A nanobody against a halobacterial winged-helix protein

The starting design was a 125-residue nanobody that held its target, a winged-helix domain-containing protein from Halobacteria, mainly through CDR2 and CDR3. All structures were computed, and every effect comes from comparing predicted interfaces rather than from measurement. Numbering runs sequentially along each chain, not by an antibody scheme.

Target: MTMTDLVILEFLDENDLELPPKPLYRNLNRHGHNIGYSTVRGRLPELAEKDLLTKDSDGYYQLTEQGRAYLAGDLNANELETPD

Starting nanobody: EVQLVESGGGLVEAGGSLRLSCVASGLTSSIDVMAWFRQVPGQEREFVSHIRLISDKEYYADSVKGRFTISRDNAKNAMYLQMNELKPDDTAVYYCAARDVNDYSANDYKAFDFWGQGTQVTVSS

This is the structural model for those sequences.
Amino acid sequence: MTMTDLVILEFLDENDLELPPKPLYRNLNRHGHNIGYSTVRGRLPELAEKDLLTKDSDGYYQLTEQGRAYLAGDLNANELETPD
Amino acid sequence: EVQLVESGGGLVEAGGSLRLSCVASGLTSSIDVMAWFRQVPGQEREFVSHIRLISDKEYYADSVKGRFTISRDNAKNAMYLQMNELKPDDTAVYYCAARDVNDYSANDYKAFDFWGQGTQVTVSS
């Protein structure tokens, strides 16, 4: 987990959002999180691999129930490793 | 250096209220959570409440939900725990804690790197 990961997770959770990478990046920056697009785009697949986010067929990312559980302290992020 | 100093503990009758304060210094940009834990002699530190520093979202142990409120004042670098409807079972040493971002549960005391000295809360019947 990185601080960028937490910014993404908490932003999507707080606003109950699903967004593609570029609109997510733009809105994070509008809310004062100065993070580069390539950094945001690079972290999203990693968070999905951990099952903290899910990606739909149109490329929209949203928080999973496991992602909410991690933020609540109910689960460890390493307990959410992607199954083979 | 991260330093955390608790205050506001004391003796209170059951049904009463106390407000704990935690003044922080040296917080870095890698700190993602601040929390309150409590400990009874002979037991491990028990999660009470945590607050996420990016969103200010608040989380509580089931045993304190509806009675305790965590909050922050960023201008004072302070975190608070408002404890209402206190019960004798709330008697413990209360600790302020902070952590660097990691993969572990923010409700697990082992996930926290920085601790205050503790403040005693005693609730009498």

The binder's D32, I54 and V101 lay against the target's N-terminal helix, around M3, L6 and V7. In CDR2, R52 and K57 formed salt bridges with target E10 and D13, while H50 and Y59 met the end of a later helix at target L71 and A72. CDR3 followed the target's backbone from Y70 to A77. Each mutant was made from the best design so far, the incumbent, and compared with it.

Relative to the starting design, V101->L + D103->R was predicted to bind better. The longer L101 kept valine's contacts with target M1, T2, M3 and L6. R103 gave up a salt bridge to target K50 and its hold on M1, but kept the backbone hydrogen bond to A77 and reached N78. Leucine may fill the greasy patch better, and arginine may suit the acidic tail, though neither was tested alone. This mutant became the incumbent.

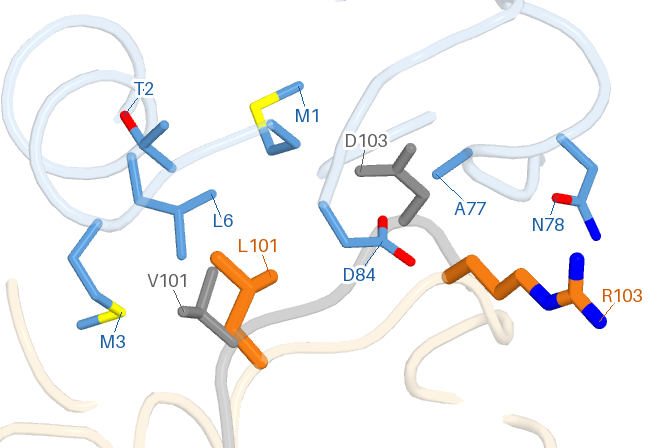
V101->L and D103->R near target M3, L6, A77 and N78, with old side chains gray, new ones orange and target residues blue. Each close-up shows one of several predicted models, with close polar atoms joined by dashes; the text goes by what most predictions agree on, which may be fewer bonds.

The complex with R52->V + R103->W was predicted to be much less tight than the incumbent's. Valine lost the salt bridge to target E10 and the hydrogen bond to L71's backbone, and binder H50 let go of L71 and A72. Tryptophan gained broad contact with the target, including L47, K50 and L52, but that apparently could not make up for the loosened CDR2.

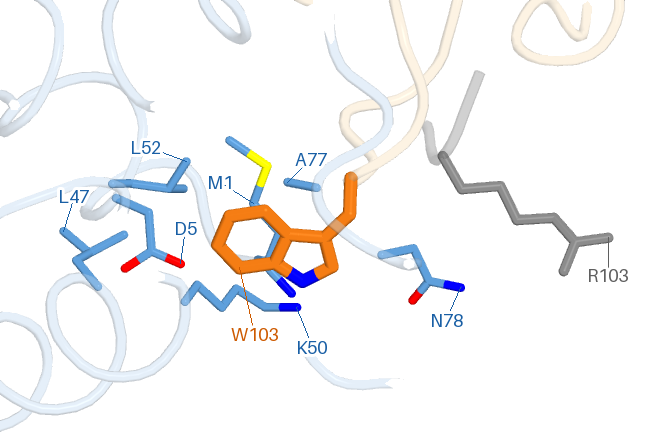
R103->W among target M1, L47, K50, L52, A77 and N78.

The model suggested that L101->F + N107->S greatly hindered recognition. Phenylalanine lost target M1, and binder D32 came off target M3, so the ring may fit this patch poorly. The shorter serine kept a hydrogen bond to target G73's backbone but lost the one to A72.

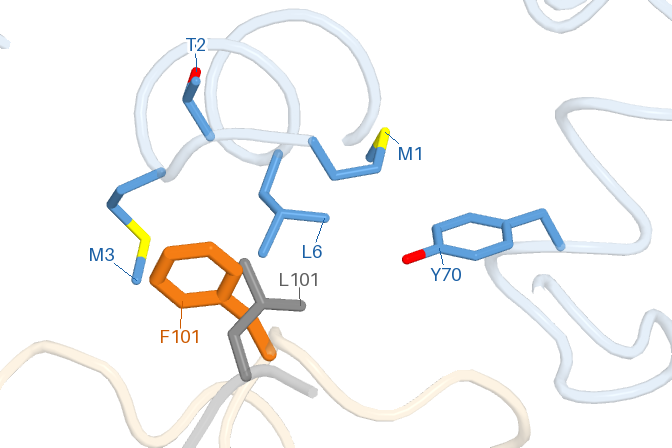
L101->F beside target M1, T2, M3 and L6.

S29->E + D32->G was expected to bind far worse than the incumbent. The mutant could not be placed reliably on the target. S29 had only grazed target M3, whereas D32 had rested on M3 and L6, support that glycine has no side chain to provide.

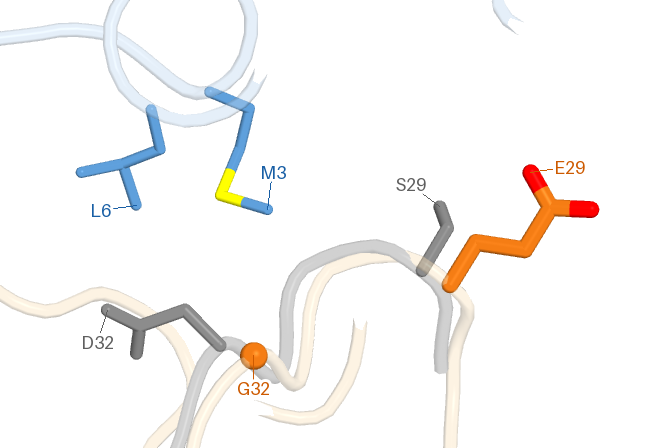
S29->E and D32->G near target M3 and L6, overlaid on the incumbent's pose.

With D32->E + R103->E + Y104->K, the modelled complex was less tight. E32 still touched target M3 and L6 but brought its negative charge close to E10, a likely repulsion. E103 restored the salt bridge to target K50 while losing A77 and N78. Position 104 hardly met the target with either side chain.

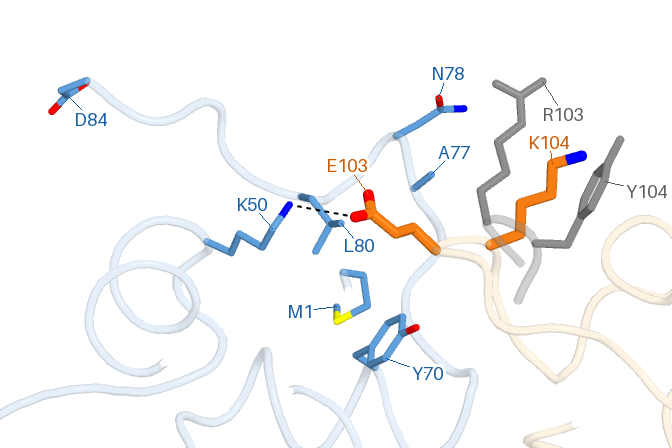
R103->E and Y104->K near target K50, Y70, A77 and N78.

In the model, S55->H + Y59->F hindered recognition severely. Histidine kept the hydrogen bonds to target E10, added one to D13 and touched E14. Phenylalanine, lacking only tyrosine's hydroxyl, still lay on target L71 and A72. These contacts do not explain the drop.

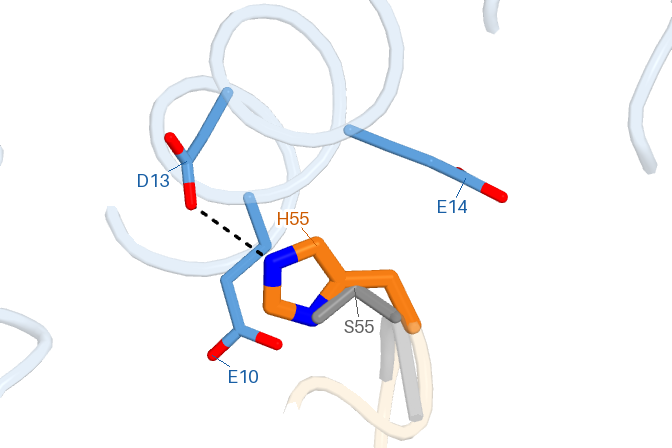
S55->H beside target E10, D13 and E14.

Against the incumbent, D32->G + R52->L + Y104->S was computed to bind far worse. No dependable binding arrangement emerged. Leucine cannot replace arginine's salt bridge to target E10 or its hydrogen bond to L71, and glycine again removed the side chain facing M3 and L6.

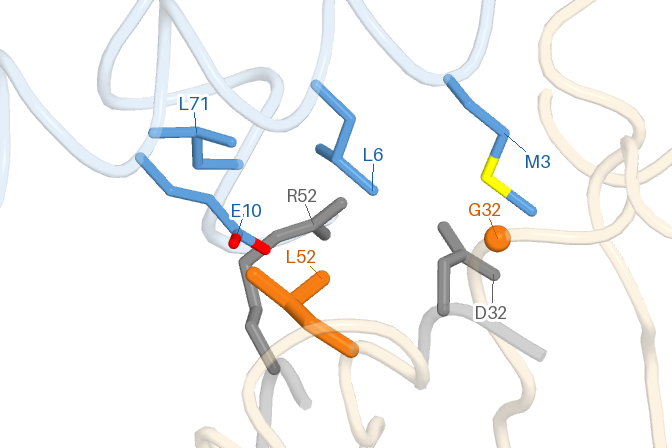
D32->G and R52->L with target M3, L6, E10 and L71.

The S55->A + A106->P mutant was predicted to bind more tightly. Alanine kept the backbone hydrogen bond to target E10, so serine's hydroxyl seemed dispensable. Proline settled against target G73, which A106 had only brushed. Its ring may both cover that exposed backbone and stiffen CDR3. Both changes entered the incumbent.

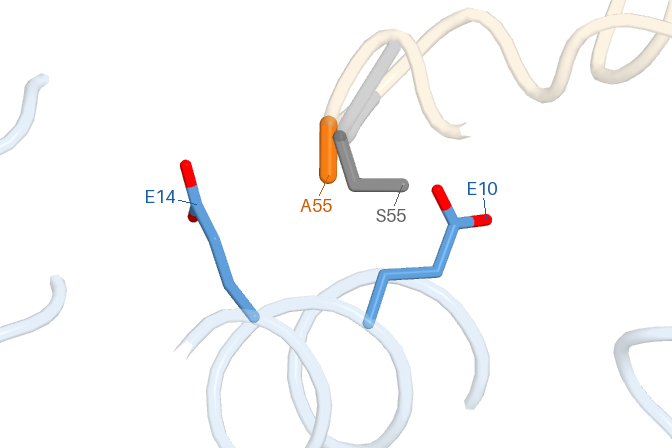
S55->A beside target E10 and E14.

The model indicated that I54->V + K57->Q + Y104->L strongly hindered recognition. Valine, one carbon shorter, retained target V7 and E10 but no longer reached L6. Neutral glutamine gave up the salt bridge to target D13, while position 104 remained marginal. A hydrophobic contact and a charge pair thus went together, and either could have been costly.

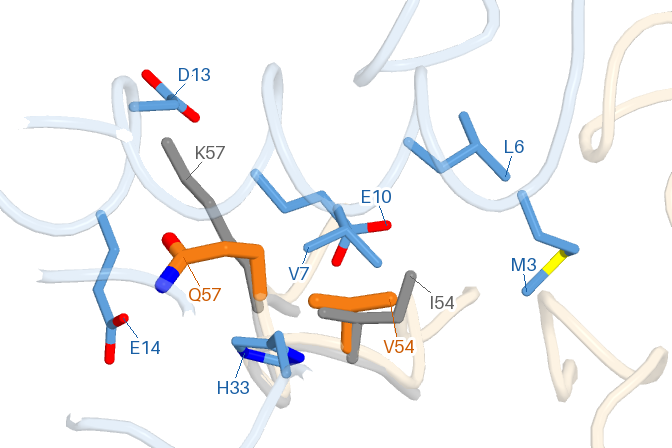
I54->V and K57->Q near target L6, V7, E10 and D13.

I54->V + R103->Q + Y104->F was predicted to bind far worse, and its position on the target was uncertain. Besides shortening residue 54 again, it replaced an arginine that in this incumbent lay along target A77 and N78 and hydrogen-bonded to both.

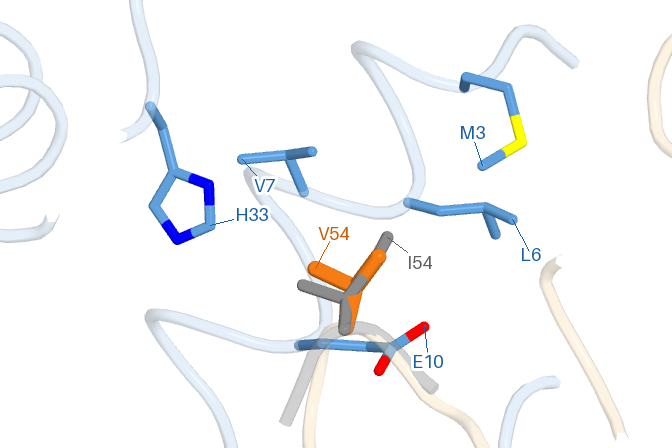
I54->V near target L6, V7 and E10, overlaid on the incumbent's pose.

The computed complex with E58->T + Y104->G was about as tight as the incumbent's. Residue 58 had no lasting target contact before or after, and removing the ring at 104 sacrificed only a glancing touch on target N76. Nearby, binder N102 picked up target M1 while D32 and L101 lost some packing. The incumbent stayed.

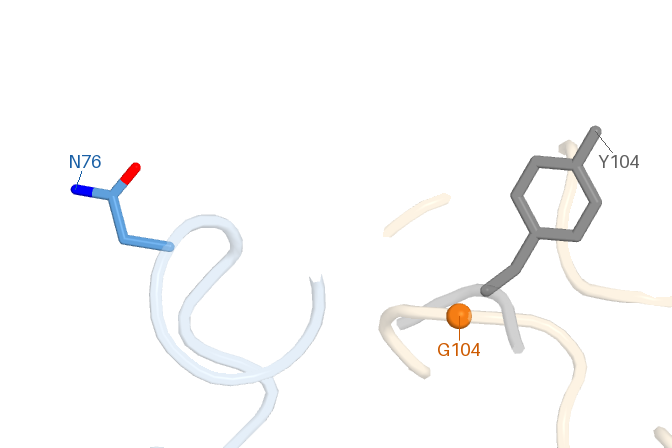
Y104->G beside target N76.

The model suggested that D32->L + Y59->F badly impaired recognition. It found no convincing placement for the mutant. Leucine might seem a natural partner for target M3 and L6, but that expectation was not borne out here. The lost hydroxyl at 59 could also have been responsible.

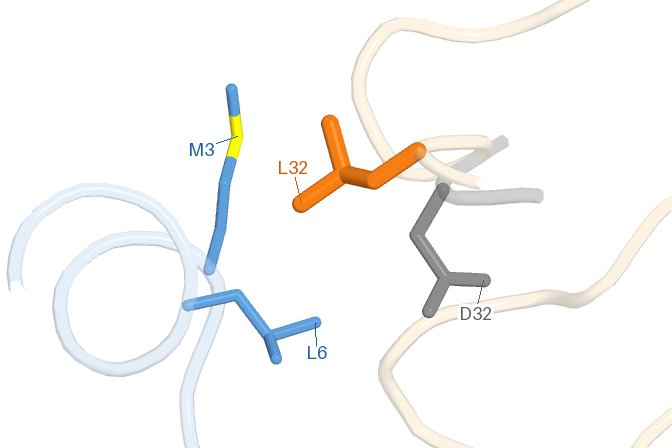
D32->L facing target M3 and L6.

Relative to the incumbent, H50->V + S105->L + P106->H was expected to bind far worse. Its docking was unresolved. H50 and S105 had hydrogen-bonded to the backbone of target L71 and G73, respectively, which hydrocarbon side chains cannot do, and the proline resting on G73 was gone too.

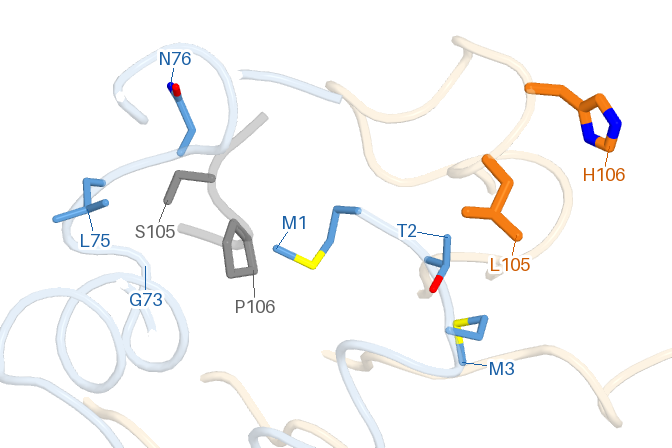
S105->L and P106->H near target G73, L75 and N76, overlaid on the incumbent's pose.

The complex with D32->E + I54->V was predicted to be much weaker. Two apparently conservative changes repeated earlier patterns: glutamate approached the like charge of target E10, and valine lost L6. Farther away, binder R103 also lost its backbone bond to target A77 and its packing on A77 and N78.

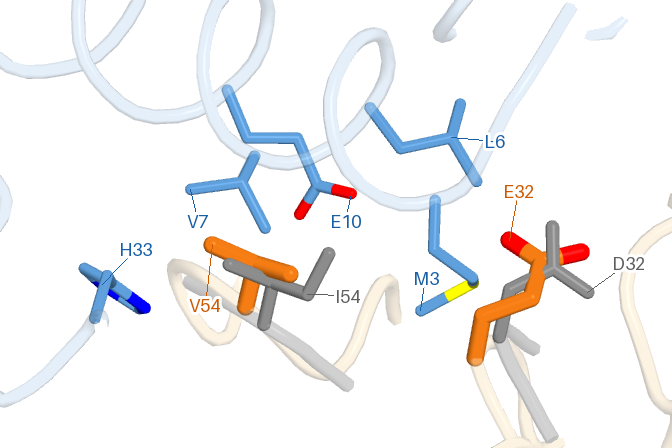
D32->E and I54->V near target M3, L6, V7 and E10.

According to the model, D32->F + H50->Y + I54->N greatly hindered recognition. The complex had no trustworthy geometry. Larger rings may have crowded the target at M3 and A72, while polar asparagine seems a poor substitute for isoleucine against L6 and V7.

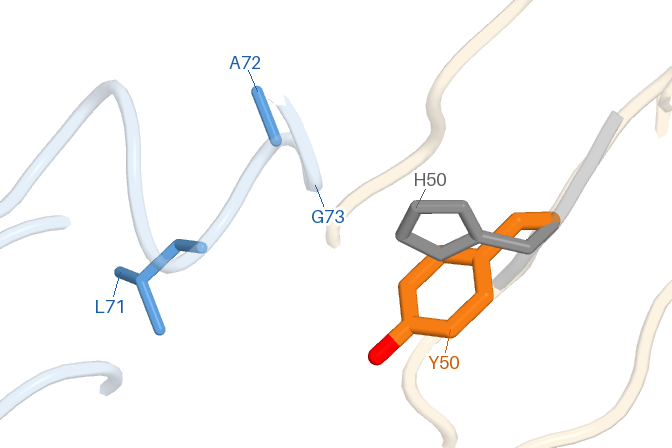
H50->Y near target L71, A72 and G73, overlaid on the incumbent's pose.

D32->S + Y59->F was predicted to bind far worse than the incumbent, again without a well-defined complex. Serine offers less to target M3 and L6 than aspartate did. However, every mutant with F59 had fared badly, so the blame could not be assigned to position 32 alone.

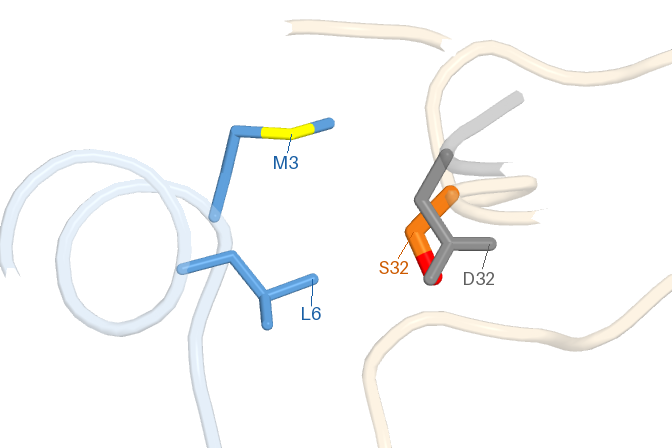
D32->S facing target M3 and L6.

The I31->T + E58->T + Y104->G complex was computed to be tighter. The changes at 58 and 104 had together been neutral on this same incumbent, which points to T31 as the difference. Yet residue 31 only skimmed target M3 before and after, so direct contacts do not explain the gain. An effect on the shape of CDR1 is one possibility. All three changes were carried forward.

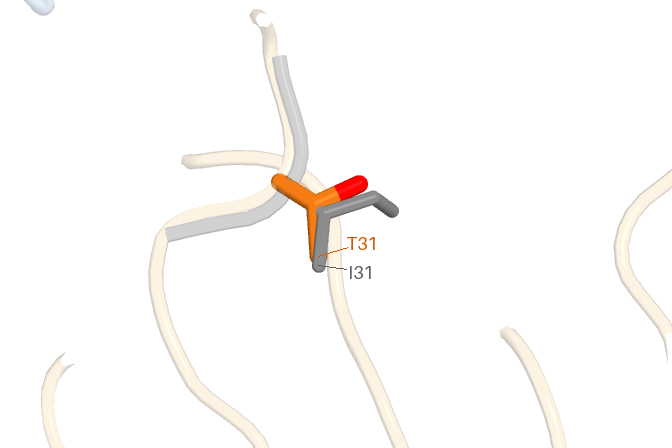
I31->T, with no target residue close enough to be drawn.

The model suggested that R52->K + G104->N sharply hindered recognition. Lysine kept the positive charge and the hydrogen bond to target L71, but lost the salt bridge to E10. Arginine's longer, forked side chain may be needed to serve both. N104 made no stable contact, and neighboring R103 lost its hydrogen bond to target N78 and a salt bridge it had by then formed with D84.

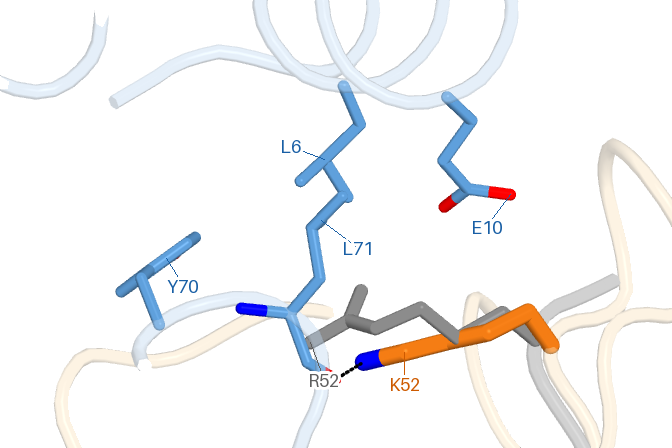
R52->K among target L6, E10, Y70 and L71.

Compared with the incumbent, I54->V + A55->S + N107->R was expected to bind far worse. Valine once more lost target L6, and serine regained a hydrogen bond to E10 but left E14. R107 formed a salt bridge with target D74 while losing the hydrogen bond to G73's backbone, and binder R103 lost target D84. The new polar contacts apparently did not cover these losses.

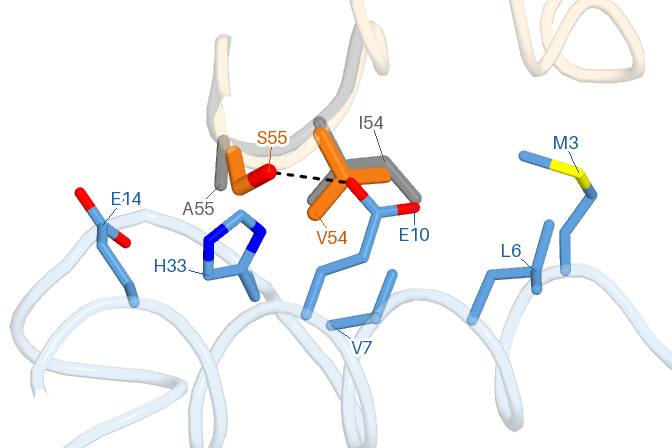
I54->V and A55->S near target L6, V7, E10 and E14.

The best design overall therefore carried I31->T + S55->A + E58->T + V101->L + D103->R + Y104->G + A106->P. It had a confidently modelled interface and was predicted to bind far better than the start.

Final nanobody: EVQLVESGGGLVEAGGSLRLSCVASGLTSSTDVMAWFRQVPGQEREFVSHIRLIADKTYYADSVKGRFTISRDNAKNAMYLQMNELKPDDTAVYYCAARDLNRGSPNDYKAFDFWGQGTQVTVSS

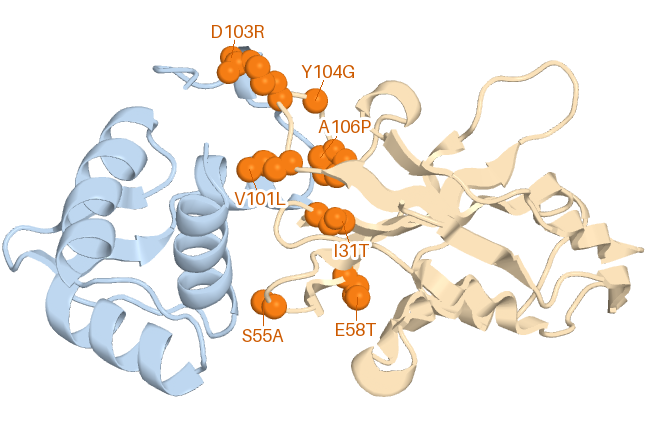
The final complex, with the target pale blue, the binder pale orange and side chains that differ from the start as orange spheres.

For this target, the predictions favor aliphatic side chains on the N-terminal helix: binder L101 against target T2, M3 and L6, and I54 against L6, V7 and E10. They favor positive partners for the acidic residues, with binder R52 on target E10, K57 on D13, and R103 running along A77 and N78 to D84. Around target L71 to G73, they favor keeping binder H50 and Y59, with S105 and N107 hydrogen-bonding to the backbone and P106 packed on G73. In the binder, aspartate at 32, alanine at 55 and threonine at 31 were also preferred, while 58 and 104 contributed little contact.

The predictions argue against replacing binder D32 or R52, shortening I54, or removing Y59's hydroxyl. Since changes always came in groups, these warnings rest on recurring patterns rather than single substitutions. Extra bulk or a new salt bridge was not enough in mutants that also gave up established contacts.